# Mutations in a minibinder against an ArsR family regulator

The target was an ArsR family transcriptional regulator from Betaproteobacteria, possibly one domain of the full protein. Its binding site was largely helical, combining a hydrophobic patch of leucines and alanines with several serines and arginines.

Target sequence: MQELEPVFDKVARYFALLSDASRLKVIHAICNTERSVNDVVTETGLSQSTVSRHLSALHLAGVATRHKAGTQARYLISDRTLTDICRTACVSLVAREEEHASQVPPMKKQASRFMPDAANDVSMGRSAPVTAKTRK

Starting minibinder, 67 residues: PTVRERRRARLLRILDGFIEERGISPDNAAEAREAAAEFNEDVDANDPASDADIAFAAELILERVLS

Backbone model:
Amino acid sequence: MQELEPVFDKVARYFALLSDASRLKVIHAICNTERSVNDVVTETGLSQSTVSRHLSALHLAGVATRHKAGTQARYLISDRTLTDICRTACVSLVAREEEHASQVPPMKKQASRFMPDAANDVSMGRSAPVTAKTRK
Amino acid sequence: PTVRERRRARLLRILDGFIEERGISPDNAAEAREAAAEFNEDVDANDPASDADIAFAAELILERVLS
């Protein structure tokens, strides 16, 4: 158990990246598309301060790349494990809602759009359809 | 002092507390302080940030440096 103590802290810190709804919106906005701070503001409706802080934290944590192009920094999620965890959790939450509800919930349709797995074929910053040949 | 300058001081104070508490090596401590300054410049100039946000950033900085 003592050999694992640093691992528990690392994993807890990693999951803490996912514990804020506004940061999840930011992750969603840049999971398959490289965007500037202003683009994320437009996509999420969050304030520039909130977006800037979340993007900076994601880059600091090593889960997003940052590239300066002229006067703007552009961000893209580079850690596929992060978005896979989010997608898995979202699918599980939809399954729980179906057990408690007698009707098809709107959340099921939203789950299919939540951080979709297009990264397997993304080569030039384009989102690739799930219909790419690999199934990971 | 400016919002950014006050925030930098708070971040370094919290970070230095973690460095002492955890026995972080001088080389890693220097790297962590450099990363903190870089992060502070990236955050919006007028955002004072909460103490919780600053502590979270300090933890991320140390995790990156020690990885």

The binder met the site through helix 2, helix 3 and the loop between them. Each round compared a variant with the incumbent, the best design up to that point, from which it was made. All structures and effects were computed predictions, and none was confirmed by experiment.

## Round 1: Asp42Gln/Arg64Val

Binder Asp42, in helix 2, formed a salt bridge with target Arg66 and a backbone hydrogen bond to target Ser52, while Arg64 in helix 3 lay against target Leu60. Replacing both was predicted to be harmful. The variant could not be placed reliably, though losing the charge opposite target Arg66 may have contributed.

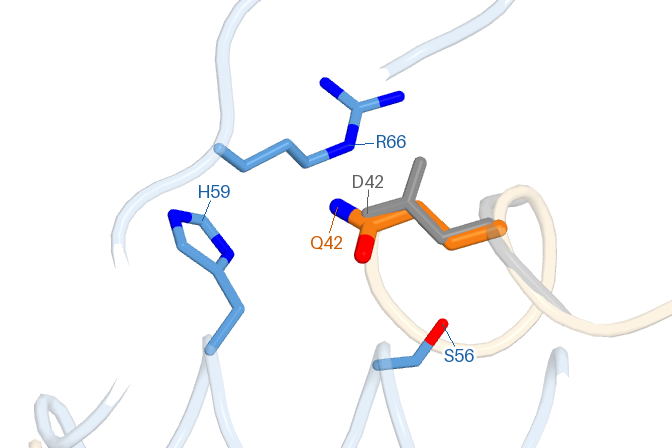
Asp42Gln near target Ser56, His59 and Arg66, with the old side chain in gray, the new one in orange and target residues in blue. In every panel, a dashed line is a polar contact in that particular model; some don't hold up in repeat predictions, and the text doesn't count them.

## Round 2: Asp47Glu/Asp53Lys

Binder Asp47 in the loop and Asp53 in helix 3 both paired with target Arg53, and Asp47 also touched target Ser49. The calculation strongly disfavored the double mutation. No dependable pose emerged. Lysine would plausibly repel the arginine, but its effect was not separated from that of the longer acid.

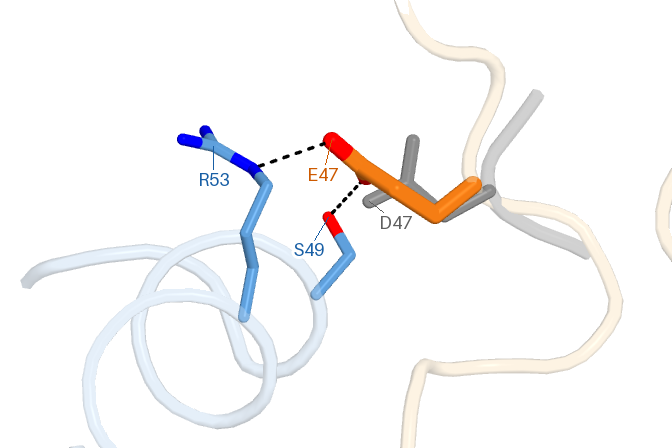
Asp47Glu beside target Ser49 and Arg53.

## Round 3: Phe39Leu

From helix 2, binder Phe39 rested on target Ser56 and Leu60. The predicted effect of leucine was negative. The variant's placement was uncertain, but since leucine is also hydrophobic, the size or flat shape of the ring probably mattered.

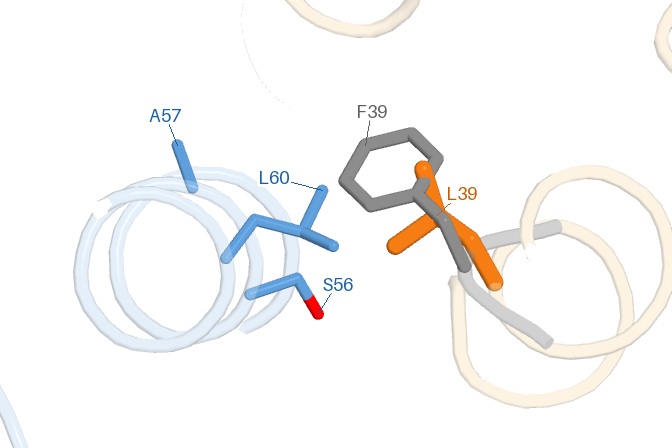
Phe39Leu with target Ser56, Ala57 and Leu60.

## Round 4: Ile61Thr/Glu63Asp

In helix 3, binder Ile61 packed against target Leu60, whereas Glu63 only grazed target Lys10 and Arg13. This pair was predicted to be highly beneficial and gave a new incumbent. Asp63 lay against target Arg13 in a salt bridge, Thr61 scarcely reached target Leu60, and binder Phe39 gained contact with target Ala57. The shorter acid may have positioned its charge better, although neither mutation was tested alone.

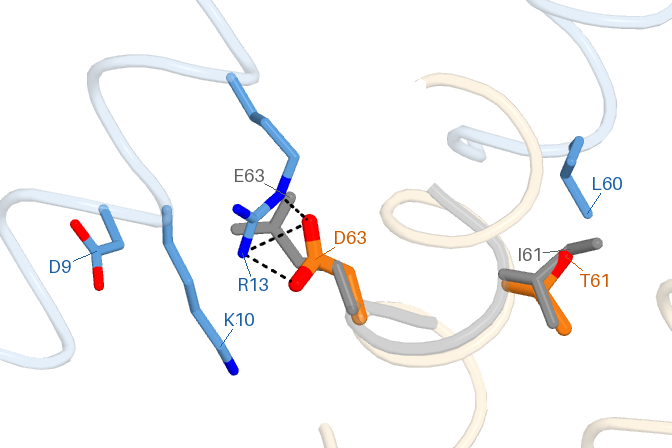
Glu63Asp and Ile61Thr with target Asp9, Lys10, Arg13 and Leu60.

## Round 5: Glu38His/Asp47Lys

Binder Glu38, in helix 2, formed a salt bridge with target Arg66, as Asp47 did with target Arg53. Exchanging them was predicted to be severely deleterious. The complex had no trustworthy geometry. Removing two acids that faced arginines, and making one position positive, probably spoiled the charge match.

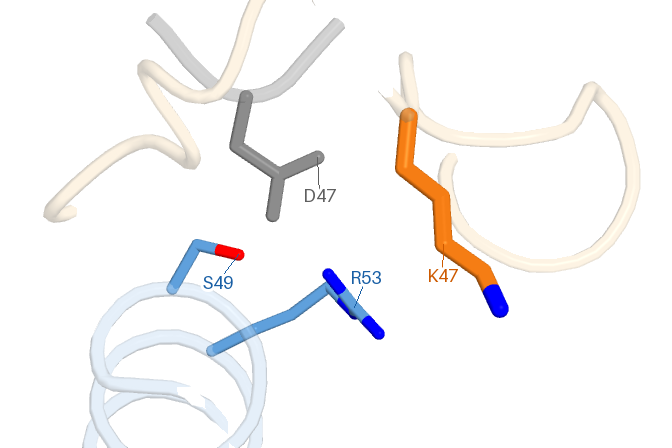
Asp47Lys, overlaid on the earlier design's pose, with target Ser49 and Arg53.

## Round 6: Asp47Gln/Asp53Leu

Here the two binder aspartates that paired with target Arg53 became uncharged residues. The predicted effect was strongly negative. Although no reliable pose was available, the result suggested that losing these acids was costly even without introducing a repulsive charge.

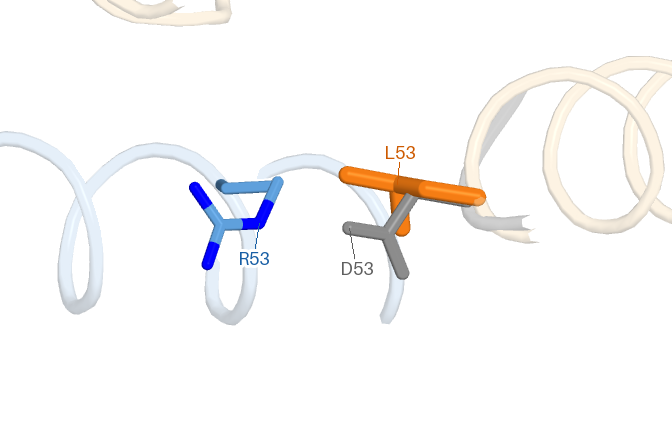
Asp53Leu, superimposed on the earlier design's pose, beside target Arg53.

## Round 7: Asp44Met/Asp63Glu

In the binder's loop, Asp44 touched target Ser49 and made a backbone hydrogen bond to target Ser52; in helix 3, Asp63 paired with target Arg13. The variant was heavily disfavored by the calculation. Its pose was unresolved, and the cause could have been a disturbed loop, the return to glutamate at position 63, or both.

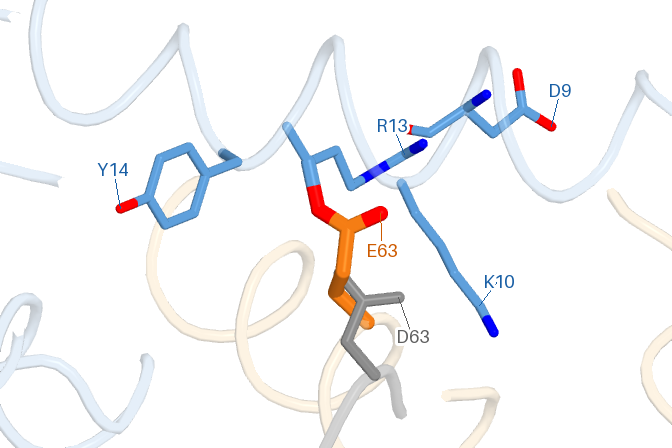
Asp63Glu among target Asp9, Lys10, Arg13 and Tyr14.

## Round 8: Val43Gln

Binder Val43, in the loop, made only glancing contact with target Ser52, Arg53 and Ser56. Glutamine was predicted to be harmful. It formed a hydrogen bond to target Ser56, but binder Phe39 lost contact with target Ala57, and Asp44 lost its backbone bond to target Ser52. The new bond apparently did not repay the disturbance to its neighbors.

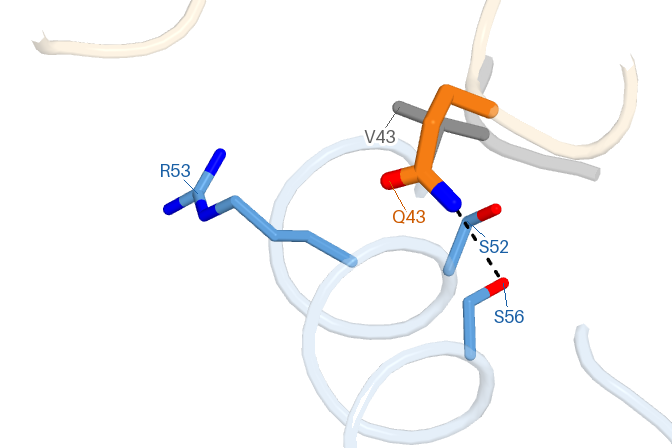
Val43Gln with target Ser52, Arg53 and Ser56.

## Round 9: Ala35Val/Glu59Asp

Binder Ala35, in helix 2, had no consistent target contact, while Glu59 in helix 3 lay against target Arg13 and formed a salt bridge with it. The calculation favored the mutations, and both were carried forward. Val35 brushed target Leu60, Asp59 still touched target Arg13 without the salt bridge, and binder Phe39 lost contact with target Ala57. These contacts did not readily explain the gain.

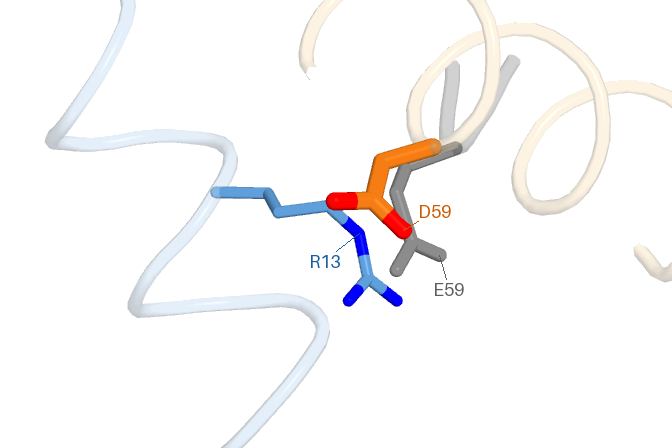
Glu59Asp beside target Arg13.

## Round 10: Ala57Ile/Asp59Glu

In helix 3, binder Ala57 just reached target Leu60, and Asp59 rested on target Arg13. Together the mutations were predicted to be neutral, so the incumbent stayed. Binder Ile57 and Phe39 both met target Ala57, and Glu59 regained its salt bridge. Either these additions were worth little or opposing effects cancelled.

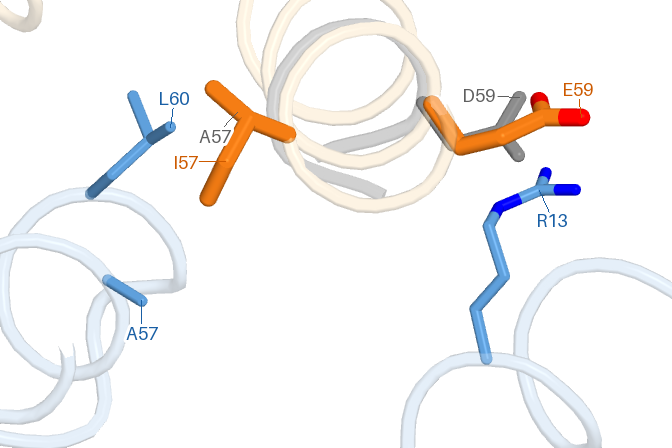
Asp59Glu and Ala57Ile with target Arg13, Ala57 and Leu60.

## Round 11: Asp47Trp/Leu60Val

Binder Asp47 engaged target Ser49 and Arg53, and binder Leu60, in helix 3, sat among target Leu17, Ala57, Leu60 and Ala61. The combination was predicted to be very harmful. No convincing arrangement was obtained. Tryptophan removed a charge and added bulk, while valine may have been too short to fill the hydrophobic patch.

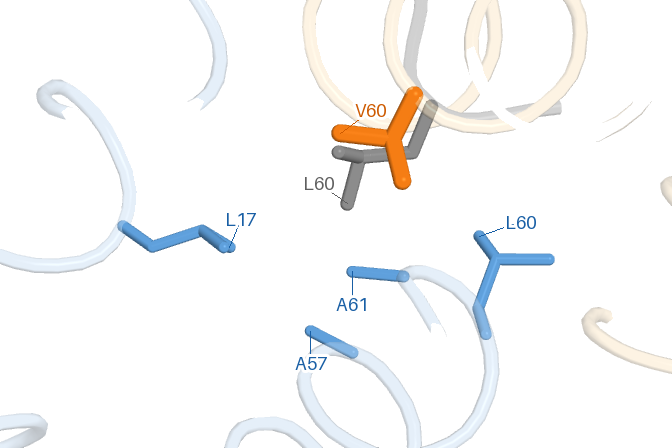
Binder Leu60Val with target Leu17, Ala57, Leu60 and Ala61.

## Round 12: Val35Ser/Asp42Ala

Binder Val35 lightly touched target Leu60, and Asp42 paired with target Arg66. Mutating both had a large negative predicted effect. Ser35 kept the light contact, while Ala42 made a backbone hydrogen bond to target Ser52 but could form no salt bridge. That loss was a plausible cause, consistent with round 1, although serine might also have destabilized helix 2.

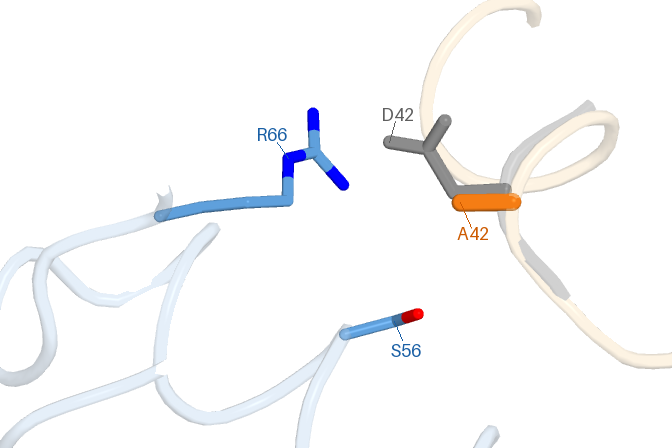
Asp42Ala near target Ser56 and Arg66.

## Round 13: Ala49Met

Binder Ala49, in the loop, was in marginal contact with target Arg53. Methionine was predicted to be helpful and entered the incumbent. It packed against that arginine, probably because its long, flexible side chain could cover surface beyond alanine's reach. Elsewhere, binder Asp47 traded packing for a hydrogen bond with target Ser49, and Asp53 lost its packing against target Arg53. Binder Phe56 gained contact with target Arg13, and binder Arg22 no longer lay near that like charge.

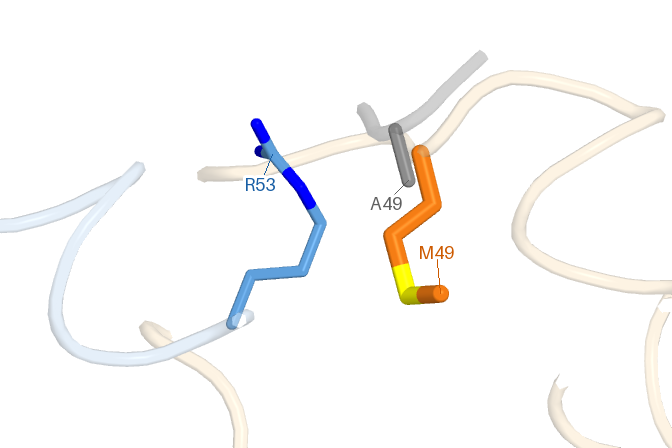
Ala49Met beside target Arg53.

## Round 14: Phe39Gln/Arg64Tyr

Binder Phe39 covered target Ser56 and Leu60, while Arg64 now only skimmed target His59 and Leu60. The calculation strongly disfavored this variant. Gln39 hydrogen-bonded to target Ser56 and still touched target Leu60, which Tyr64 hardly reached. Among other shifts, binder Phe56 left target Arg13 and binder Arg22 approached it again. Loss of the ring at position 39 was a likely cause, given round 3.

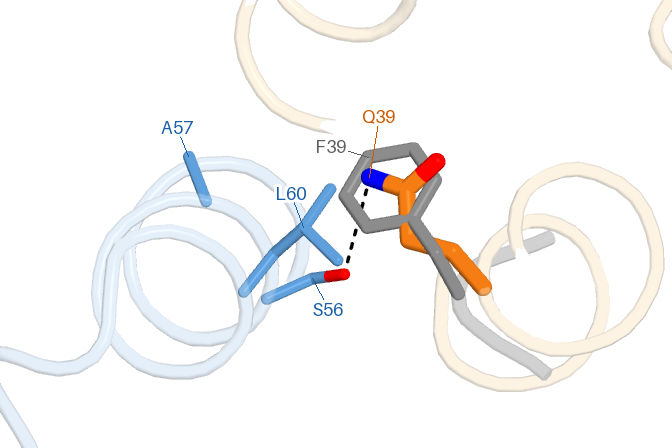
Phe39Gln with target Ser56, Ala57 and Leu60.

## Round 15: Asp53Gly/Leu60Met

Binder Asp53 formed a salt bridge with target Arg53, and binder Leu60 contacted target Leu60 and Ala61. Their replacement was predicted to be highly deleterious. Met60 kept both contacts and added target Ala57, but Gly53 made no stable contact. The missing salt bridge and glycine's poor helix propensity offered an explanation, without excluding a cost from methionine.

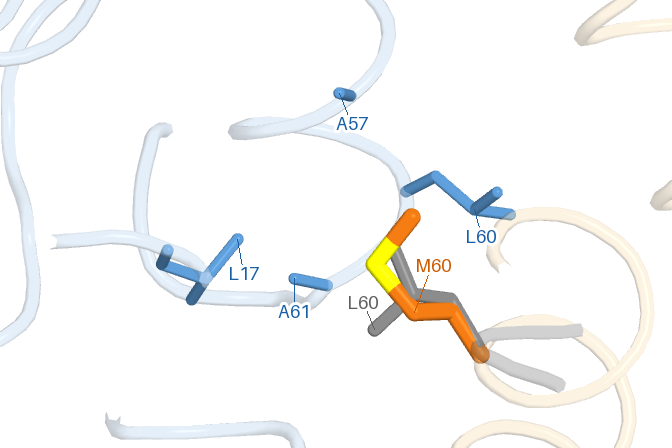
Binder Leu60Met with target Leu17, Ala57, Leu60 and Ala61.

## Round 16: Phe39Gln

Binder Phe39, lying on target Ser56 and Leu60, was now changed to glutamine on its own. The predicted effect was strongly negative. Gln39 again hydrogen-bonded to the serine and touched the leucine. Helix 3 gained some packing, but binder Asp47 lost its bond to target Ser49, and Phe56 its contact with target Arg13. This mutation thus sufficed for a large penalty, suggesting that a hydrogen bond could not replace the ring's broad nonpolar face.

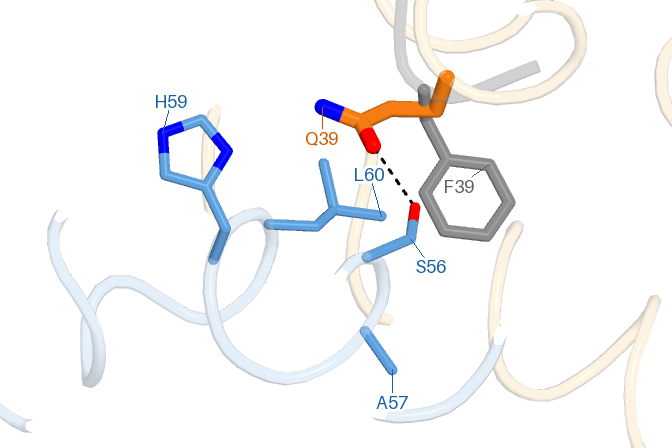
Phe39Gln with target Ser56, Ala57, His59 and Leu60.

## Round 17: Phe18Met/Thr61Val

Binder Phe18, in helix 1, had no persistent target contact, and Thr61 only grazed target Leu60. The pair was predicted to be harmless but offered no advantage and was not retained. Met18 stayed off the interface, Val61 packed against target Leu60, and binder Asp63 gained packing against target Arg13. The threonine hydroxyl therefore seemed dispensable.

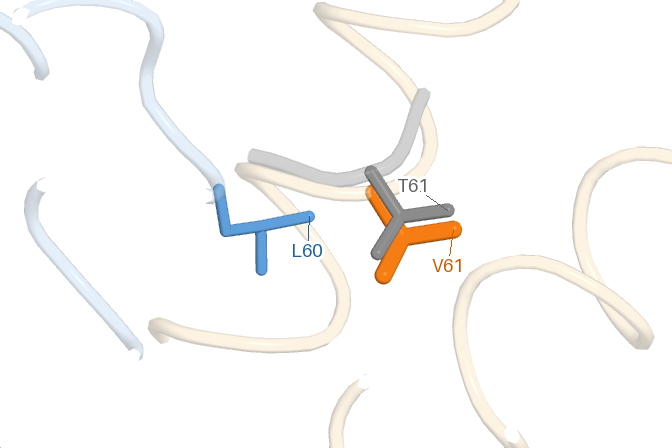
Thr61Val beside target Leu60.

## Round 18: Asp47Glu/Leu60Ile

Binder Asp47 hydrogen-bonded to target Ser49 and paired with target Arg53, while binder Leu60 met target Leu60 and Ala61. These conservative mutations were heavily disfavored by the calculation. Both new residues kept those interactions, and Glu47 added packing, so their contacts did not explain the result. A subtle shift in fit was possible, since target Arg13 lost contact with binder Phe56 and again lay near binder Arg22.

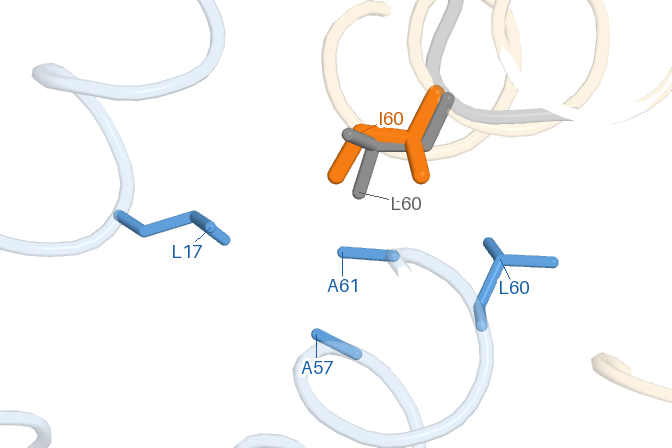
Binder Leu60Ile with target Leu17, Ala57, Leu60 and Ala61.

## Ala35Val/Ala49Met/Glu59Asp/Ile61Thr/Glu63Asp and the target's preferences

The best design combined the mutations of rounds 4, 9 and 13. The calculation strongly favored it over the start, and its interface was predicted with confidence.

Final sequence: PTVRERRRARLLRILDGFIEERGISPDNAAEAREVAAEFNEDVDANDPMSDADIAFAADLTLDRVLS

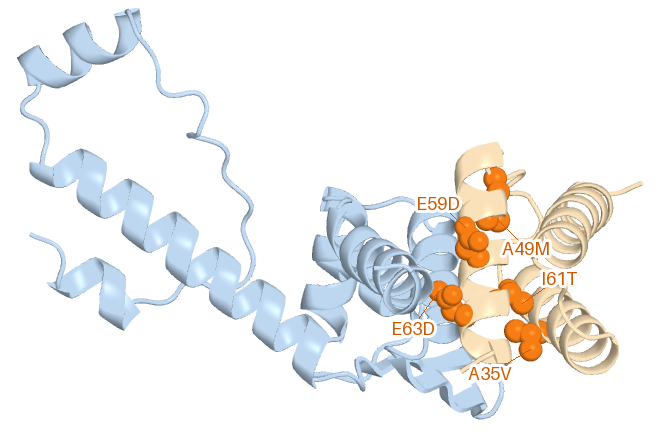
The whole final complex, with the target in pale blue, the binder in pale orange and side chains that differ from the start as orange spheres.

The predictions favored a hydrophobic center flanked by acids. In that center, binder Phe39 covered target Ser56 and Leu60, and binder Leu60 met target Leu60 and Ala61. Binder Phe56, never varied, lay on target Arg13, Ala16 and Leu17. The aromatic ring at position 39 had direct support from single mutations. Leucine appeared preferable at position 60, although each alternative came with a second mutation.

Around the center, binder Asp42 paired with target Arg66, Asp47 and Asp53 with target Arg53, and Asp63 with target Arg13, while Asp44 engaged target Ser49 and Ser52. Every variant that replaced one of these aspartates was disfavored, though all were double mutants. Methionine at binder position 49, packed against target Arg53, was favored on its own, whereas positions 59 and 61 seemed tolerant of similar side chains.

On these predictions, a binder for this site should keep short acids facing the arginines, an aromatic ring at 39, leucine at 60 and a long nonpolar side chain at 49. It should avoid glutamine at 39 or 43, and avoid neutralizing, reversing or lengthening the aspartates that form salt bridges.